# Redesigning a minibinder for a DUF484 protein

The target is a DUF484 domain-containing protein from Gammaproteobacteria.

Target sequence: MDSSQKKTELPSEEEVTRYLRNHPGFFLANEDLLVDLKLSHKTGKAVSLLERQVALLRERNMDMRNRLSKLLDNAQRNEQLFEQSKALILSLLEAKRADELSNTLCRHLVSDFEPVDYASLILFADPNKLGGSQLRVENPEQAREHIGGLLGSHKAVCGVLRPQELGFLFGKHADHIGSAAIMPIKPGNIDGVIAIASKDPEHFKSSMGTLFLDYIVEVVNRSLPKLMRSPFG

Starting minibinder: SDILERAAEEVIASLPPGSPDAEAMAEVLESARKRTDPEKKEILLDFVIKDFLILLETGEASDEKLSEETRRVLKEKKDEFSNN

The two are predicted to dock like this:
Amino acid sequence: MDSSQKKTELPSEEEVTRYLRNHPGFFLANEDLLVDLKLSHKTGKAVSLLERQVALLRERNMDMRNRLSKLLDNAQRNEQLFEQSKALILSLLEAKRADELSNTLCRHLVSDFEPVDYASLILFADPNKLGGSQLRVENPEQAREHIGGLLGSHKAVCGVLRPQELGFLFGKHADHIGSAAIMPIKPGNIDGVIAIASKDPEHFKSSMGTLFLDYIVEVVNRSLPKLMRSPFG
Amino acid sequence: SDILERAAEEVIASLPPGSPDAEAMAEVLESARKRTDPEKKEILLDFVIKDFLILLETGEASDEKLSEETRRVLKEKKDEFSNN
């Protein structure tokens, strides 16, 4: 029993045939339909279409296998990144001094994180009022002068930085830097920055998976204030 | 470069065997030894020296038994780090 809607919605066999003859690329544009068609094994024409169907199914299978392999590779990289991040965070939590925390952070970034060739942690405060001989503290006016444009967004910035900015962030290493990323920090009421860089201009060209770096920033923001107020005799 | 590496090895050896600081610094030294880039090797060795300088300031390490060569390296690097 057929409905009136079905009668008015279906083209005739002749109409379908004419359309397909006038659109020789139809199945190339609609390959998923070709894969889903039910075909019989009666004629040479049917055999030729079935051979194409088998080829398309094999291609789809290969694509699915490649996608699975990429997912597995990504899972392995994520596990490795997680373990490296956990080790870093645990080490930061064990720091007893602000300069120790700074050195631990930069060391792990350069040593354990393949794309990182240089790392720097800089606080913006009066150098005479903030302790720790291995802690880099710069006057806020100097920071605004050299990297104020990067700090204005209050967000991580990635890419190729200006020579003036690189010189401020990385000192003598600036001329060797191809790309960099900076991450604003604000431990307590003190502004600062964590900066990382690579010799390769492609490593920090665009946004990275920054979730790990966001966690590092949060740990630093919470750990540094107590260490900057700690008396050491 | 070879002087800096010897100094890093000596300061690690001066720490209590098996201490967490000594183990962490030894891992960095081994990482530095694998690097073909002289600049990155120096940066990693500098981190070992910085770690030791911090331990000296806290009293957790001593330079009394270190060679004159290593004490000279510590002084030169301390001055260098202060100028950055």

All structures and effects on binding are computed estimates, untested by experiment.

## K40->D, F47->N and K50->Y

As a result of K40->D, F47->N and K50->Y, all in binder helix 3, much of the predicted affinity is lost. In the starting design, K40 forms a salt bridge with target D117, F47 rests against target C106, R107 and V110, and K50 leans on target N103. The mutant has no reliable bound structure. Charge repulsion and lost aromatic packing are plausible causes, but cannot be separated.

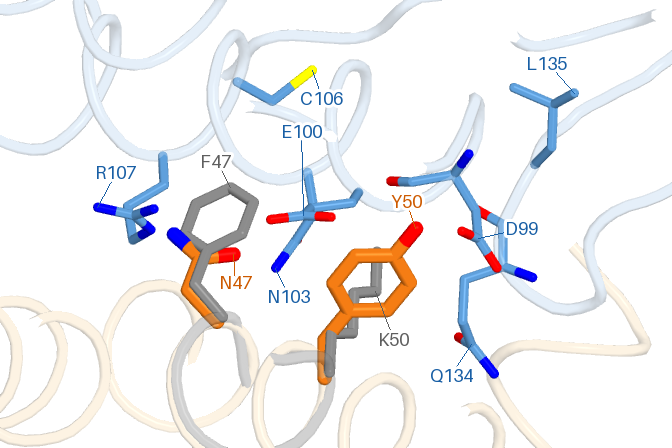
K50->Y and F47->N overlaid on the incumbent's pose near target N103, C106 and R107, with old side chains gray, new ones orange and target residues blue. Here and below, any dashes link polar atoms that lie close in one sampled model; only those that persist from model to model count as bonds in the text.

## E39->R, K40->P and E42->S

E39->R, K40->P and E42->S are predicted to weaken affinity severely. Binder E39 normally hydrogen-bonds to target Y118, H173 and H176 and pairs with target K199, while binder E42 only grazes the target. The mutant cannot be placed with confidence. Arginine may repel K199, and proline may distort helix 3 as well as giving up the salt bridge to target D117.

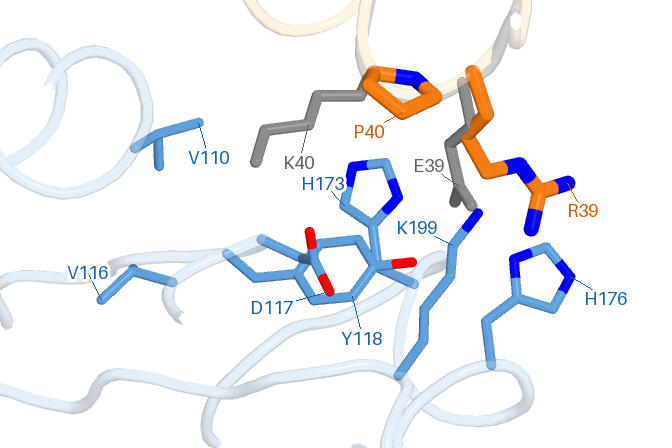
E39->R and K40->P overlaid on the incumbent's pose near target D117, Y118 and K199.

## E42->D and F47->N

With E42->D and F47->N, predicted binding drops sharply, and no convincing complex emerges. The first is a conservative change at the interface's edge, so suspicion falls on the second: small, polar asparagine is a poor substitute for a ring covering target C106 and V110.

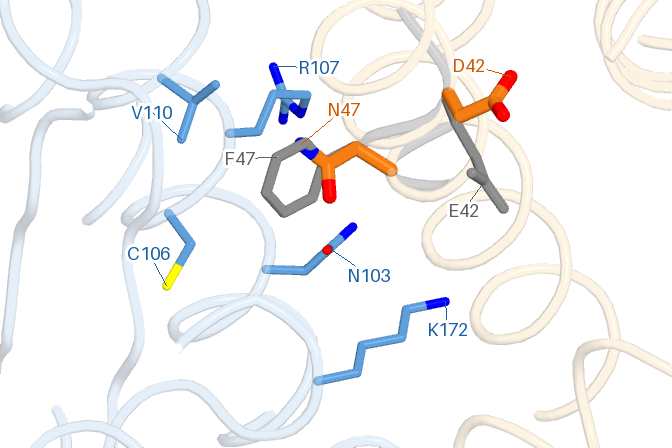
F47->N and E42->D overlaid on the incumbent's pose near target C106, V110 and K172.

## V28->D, L44->S and L53->S

V28->D, L44->S and L53->S bring a large loss of computed affinity. D28, in binder helix 2, gains a salt bridge to target R107, and binder S53 and F81 settle against target Q134. However, S44 gives up leucine's packing on target V110 and S111. The lost hydrophobic surface may outweigh the new contacts.

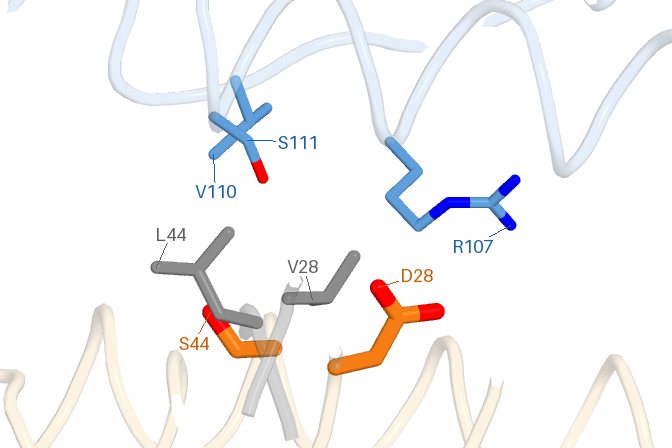
V28->D and L44->S beside target R107, V110 and S111.

## K50->L and N84->W

K50->L and N84->W greatly weaken modeled affinity. Binder L50 touches target N103 and Q134, and the terminal tryptophan lies against target R136, F170 and G171, where asparagine made little contact. Binder E39 loses its hydrogen bond to target H176, but the contacts hardly explain so large a decline.

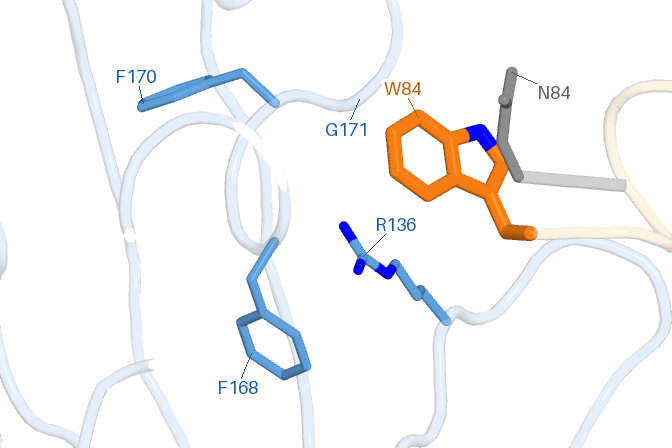
N84->W beside target R136, F170 and G171.

## E39->K, F47->G and E57->K

With E39->K, F47->G and E57->K, expected binding falls steeply, leaving no trustworthy pose. The binder's glutamates had paired with target K199 and R97, respectively, so lysines could turn attraction into repulsion. Glycine removes the aromatic ring and may also loosen helix 3.

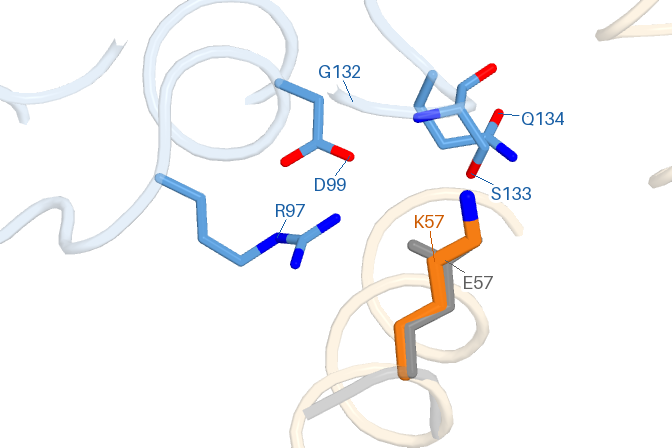
E57->K overlaid on the incumbent's pose near target R97, D99 and S133.

## R35->L

As a result of R35->L alone, predicted affinity is heavily reduced, and the binder's placement becomes uncertain. This loop arginine hydrogen-bonds to the backbone of target S111. Leucine's side chain cannot, which suggests that the bond helps anchor the loop.

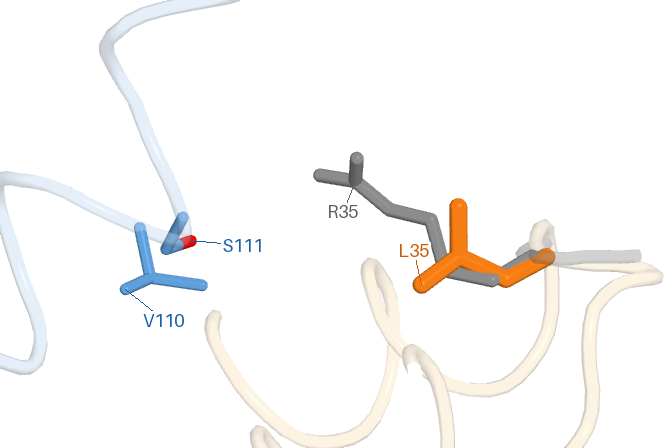
R35->L overlaid on the incumbent's pose near target V110 and S111.

## E57->D

E57->D improves predicted affinity, and this mutant becomes the incumbent. The shorter side chain, late in helix 3, loses a salt bridge to target R97 and a hydrogen bond to target S133 while staying near the target's negatively charged D99. These contacts do not account for the gain.

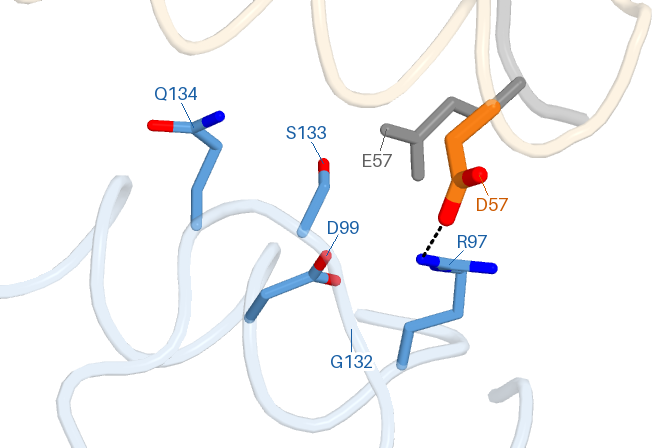
E57->D beside target R97, D99 and S133.

## E39->D

With E39->D, modeled binding goes down. Aspartate keeps the salt bridge to target K199 and hydrogen-bonds to target H176, but no longer reaches the target's Y118 or H173. Nearby, binder R35 pairs with target E114, while binder D37 approaches the like-charged target D117. Shortening the acid may shift this region unfavorably.

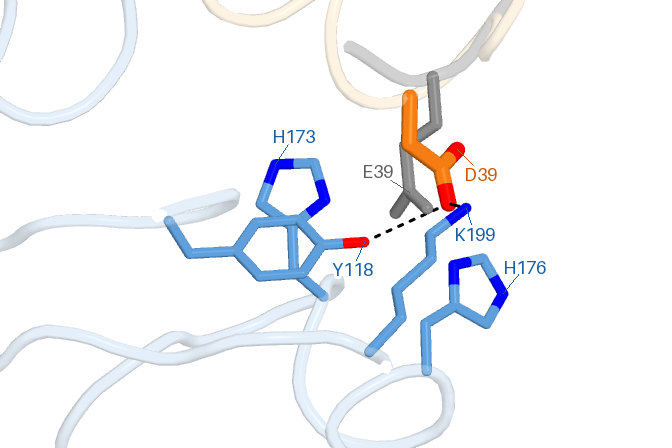
E39->D beside target Y118, H173, H176 and K199.

## E39->K and D57->N

E39->K and D57->N cost a great deal of predicted affinity. Binder K39 contacts target H176 but loses the target's Y118, H173 and K199, perhaps because the two lysines repel. Neutral N57 escapes the like charge of target D99, yet makes no lasting contact.

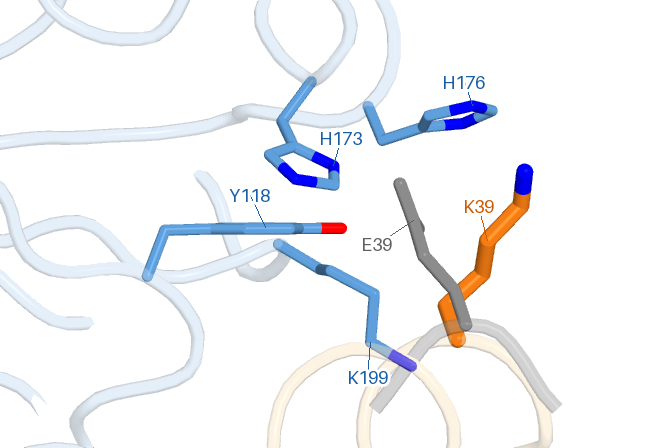
E39->K beside target Y118, H173, H176 and K199.

## A8->V and I43->V

A8->V and I43->V improve computed affinity, and both join D57 in the incumbent. Position 8, in binder helix 1, has no stable target contact before or after. In helix 3, the smaller V43 stays against target Y118 but releases target H173. The contacts offer no clear explanation, and neither substitution can be credited alone.

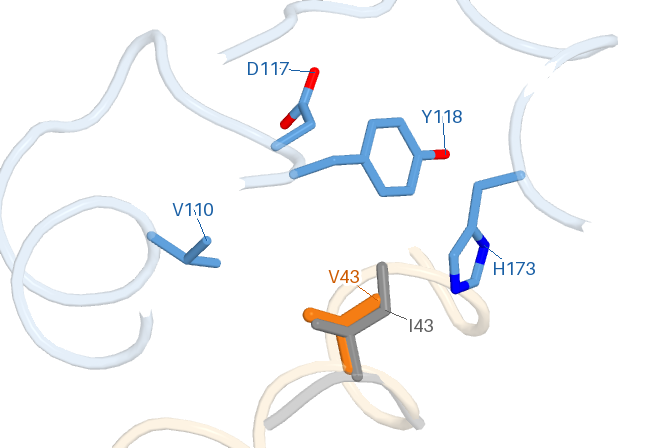
I43->V beside target V110, Y118 and H173.

## E39->H

With E39->H, predicted binding stays about level, so the incumbent keeps glutamate. Histidine rests against target H176 without glutamate's hydrogen bonds or salt bridge, and binder V43 picks up target H173. Those polar bonds thus appear dispensable here, at least with a mostly neutral ring in their place.

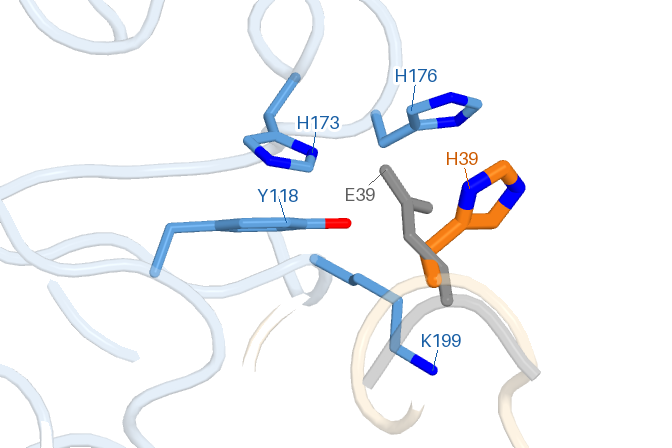
E39->H beside target Y118, H173, H176 and K199.

## A24->I, V28->T and D51->N

As a result of A24->I, V28->T and D51->N, predicted affinity is gained, and all three carry forward. In binder helix 2, I24 newly reaches target R107, which T28 still touches. In helix 3, N51 gives up the salt bridge to R107 and the hydrogen bond to target N103.

Elsewhere, binder S31 and D57 gain hydrogen bonds to target S111 and S133, respectively, although binder D21 nears the like-charged target E100. Helix 2 may sit better overall.

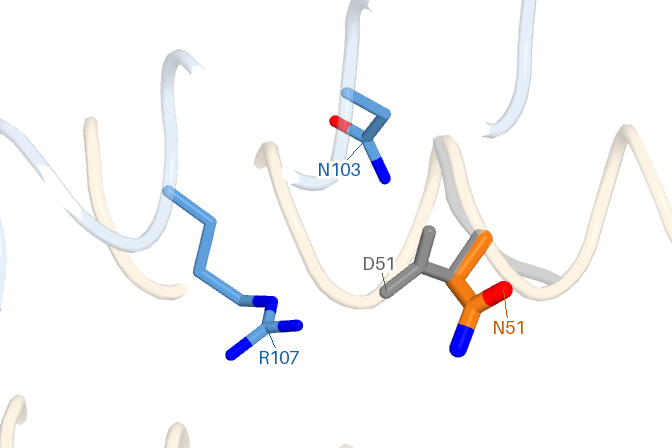
D51->N beside target N103 and R107.

## R35->E, D57->T and F81->Y

R35->E, D57->T and F81->Y are expected to weaken affinity drastically, and yield no dependable complex. In the incumbent, R35 bonds to the backbone of target S111, D57 now pairs with target R97, and F81 in helix 4 just brushes target Q134. Given the result for R35->L, losing arginine could be enough to explain the drop.

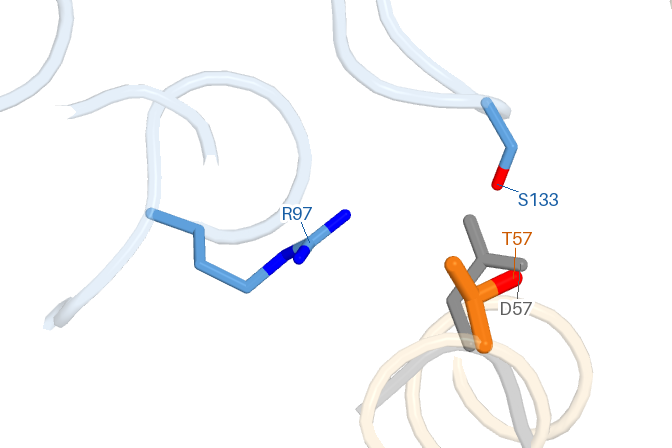
D57->T overlaid on the incumbent's pose near target R97 and S133.

## I24->A

With I24->A, computed binding is essentially unchanged, and the incumbent retains isoleucine. Alanine scarcely reaches target R107, and binder V43 loses contact with target V110. This reversal suggests that the earlier gain owes more to V28->T, D51->N or both than to the added bulk at position 24.

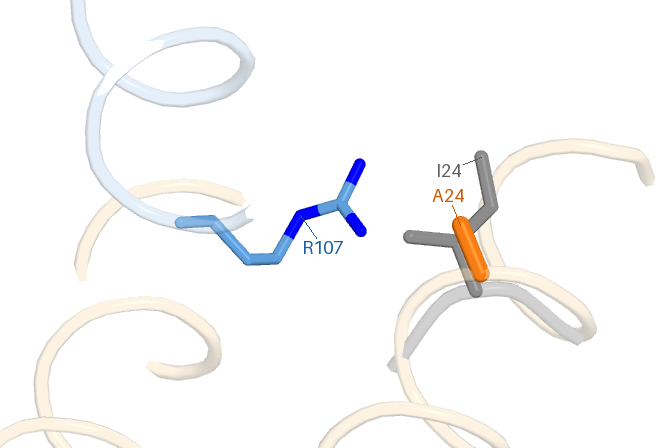
I24->A beside target R107.

## T28->V, D57->E and K65->E

T28->V, D57->E and K65->E produce a large loss of predicted affinity, with no well-defined pose. The first two restore starting residues that once contacted target R107 and R97, respectively. The third reverses a charge in a binder loop with no steady hold on the target. The reversions may undo earlier gains, but the contacts do not explain losing the pose.

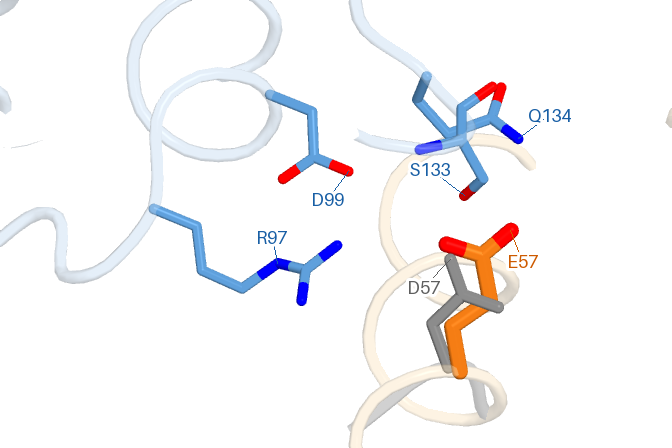
D57->E overlaid on the incumbent's pose near target R97, D99 and S133.

## What this target wants from a binder

The best design carries A8->V, A24->I, V28->T, I43->V, D51->N and E57->D. It has a confidently modeled interface and is predicted to bind far better than the start.

Final sequence: SDILERAVEEVIASLPPGSPDAEIMAETLESARKRTDPEKKEVLLDFVIKNFLILLDTGEASDEKLSEETRRVLKEKKDEFSNN

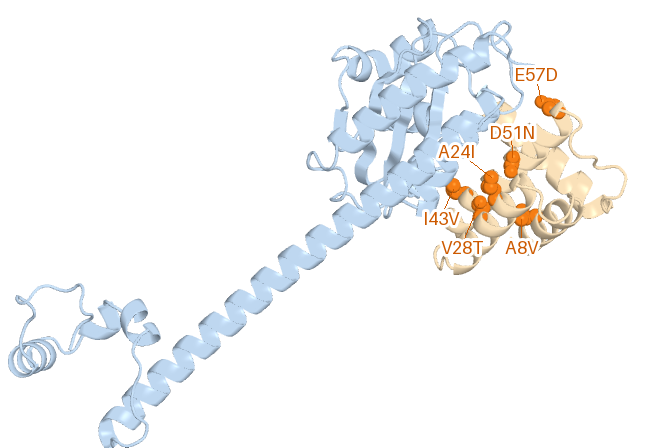
The final complex, with the target pale blue, the binder pale orange and side chains that differ from the start as orange spheres.

The predictions favor a hydrophobic face on binder helix 3: aromatic F47 over target C106, R107 and V110, with aliphatic V43 and L44 alongside. Every mutant that puts a small polar residue or glycine at 44 or 47 fares much worse, though each also carries other substitutions.

Around that face, they favor arginine at binder position 35 for the backbone of target S111, a preference backed by a single substitution. They also favor lysine at 40 opposite target D117 and aspartate at 57 near target R97. Binder position 39 accepts glutamate or histidine better than aspartate. Near target R107, binder T28 and N51 are favored as a pair, while position 24 takes alanine or isoleucine.

The models argue against replacing binder R35, stripping the hydrophobic face, putting positive charge at 39, or placing an acid or proline at 40. Extra contacts alone are a poor guide: mutants with a new salt bridge at 28 or a bulky ring at 84 are still predicted to bind much more weakly.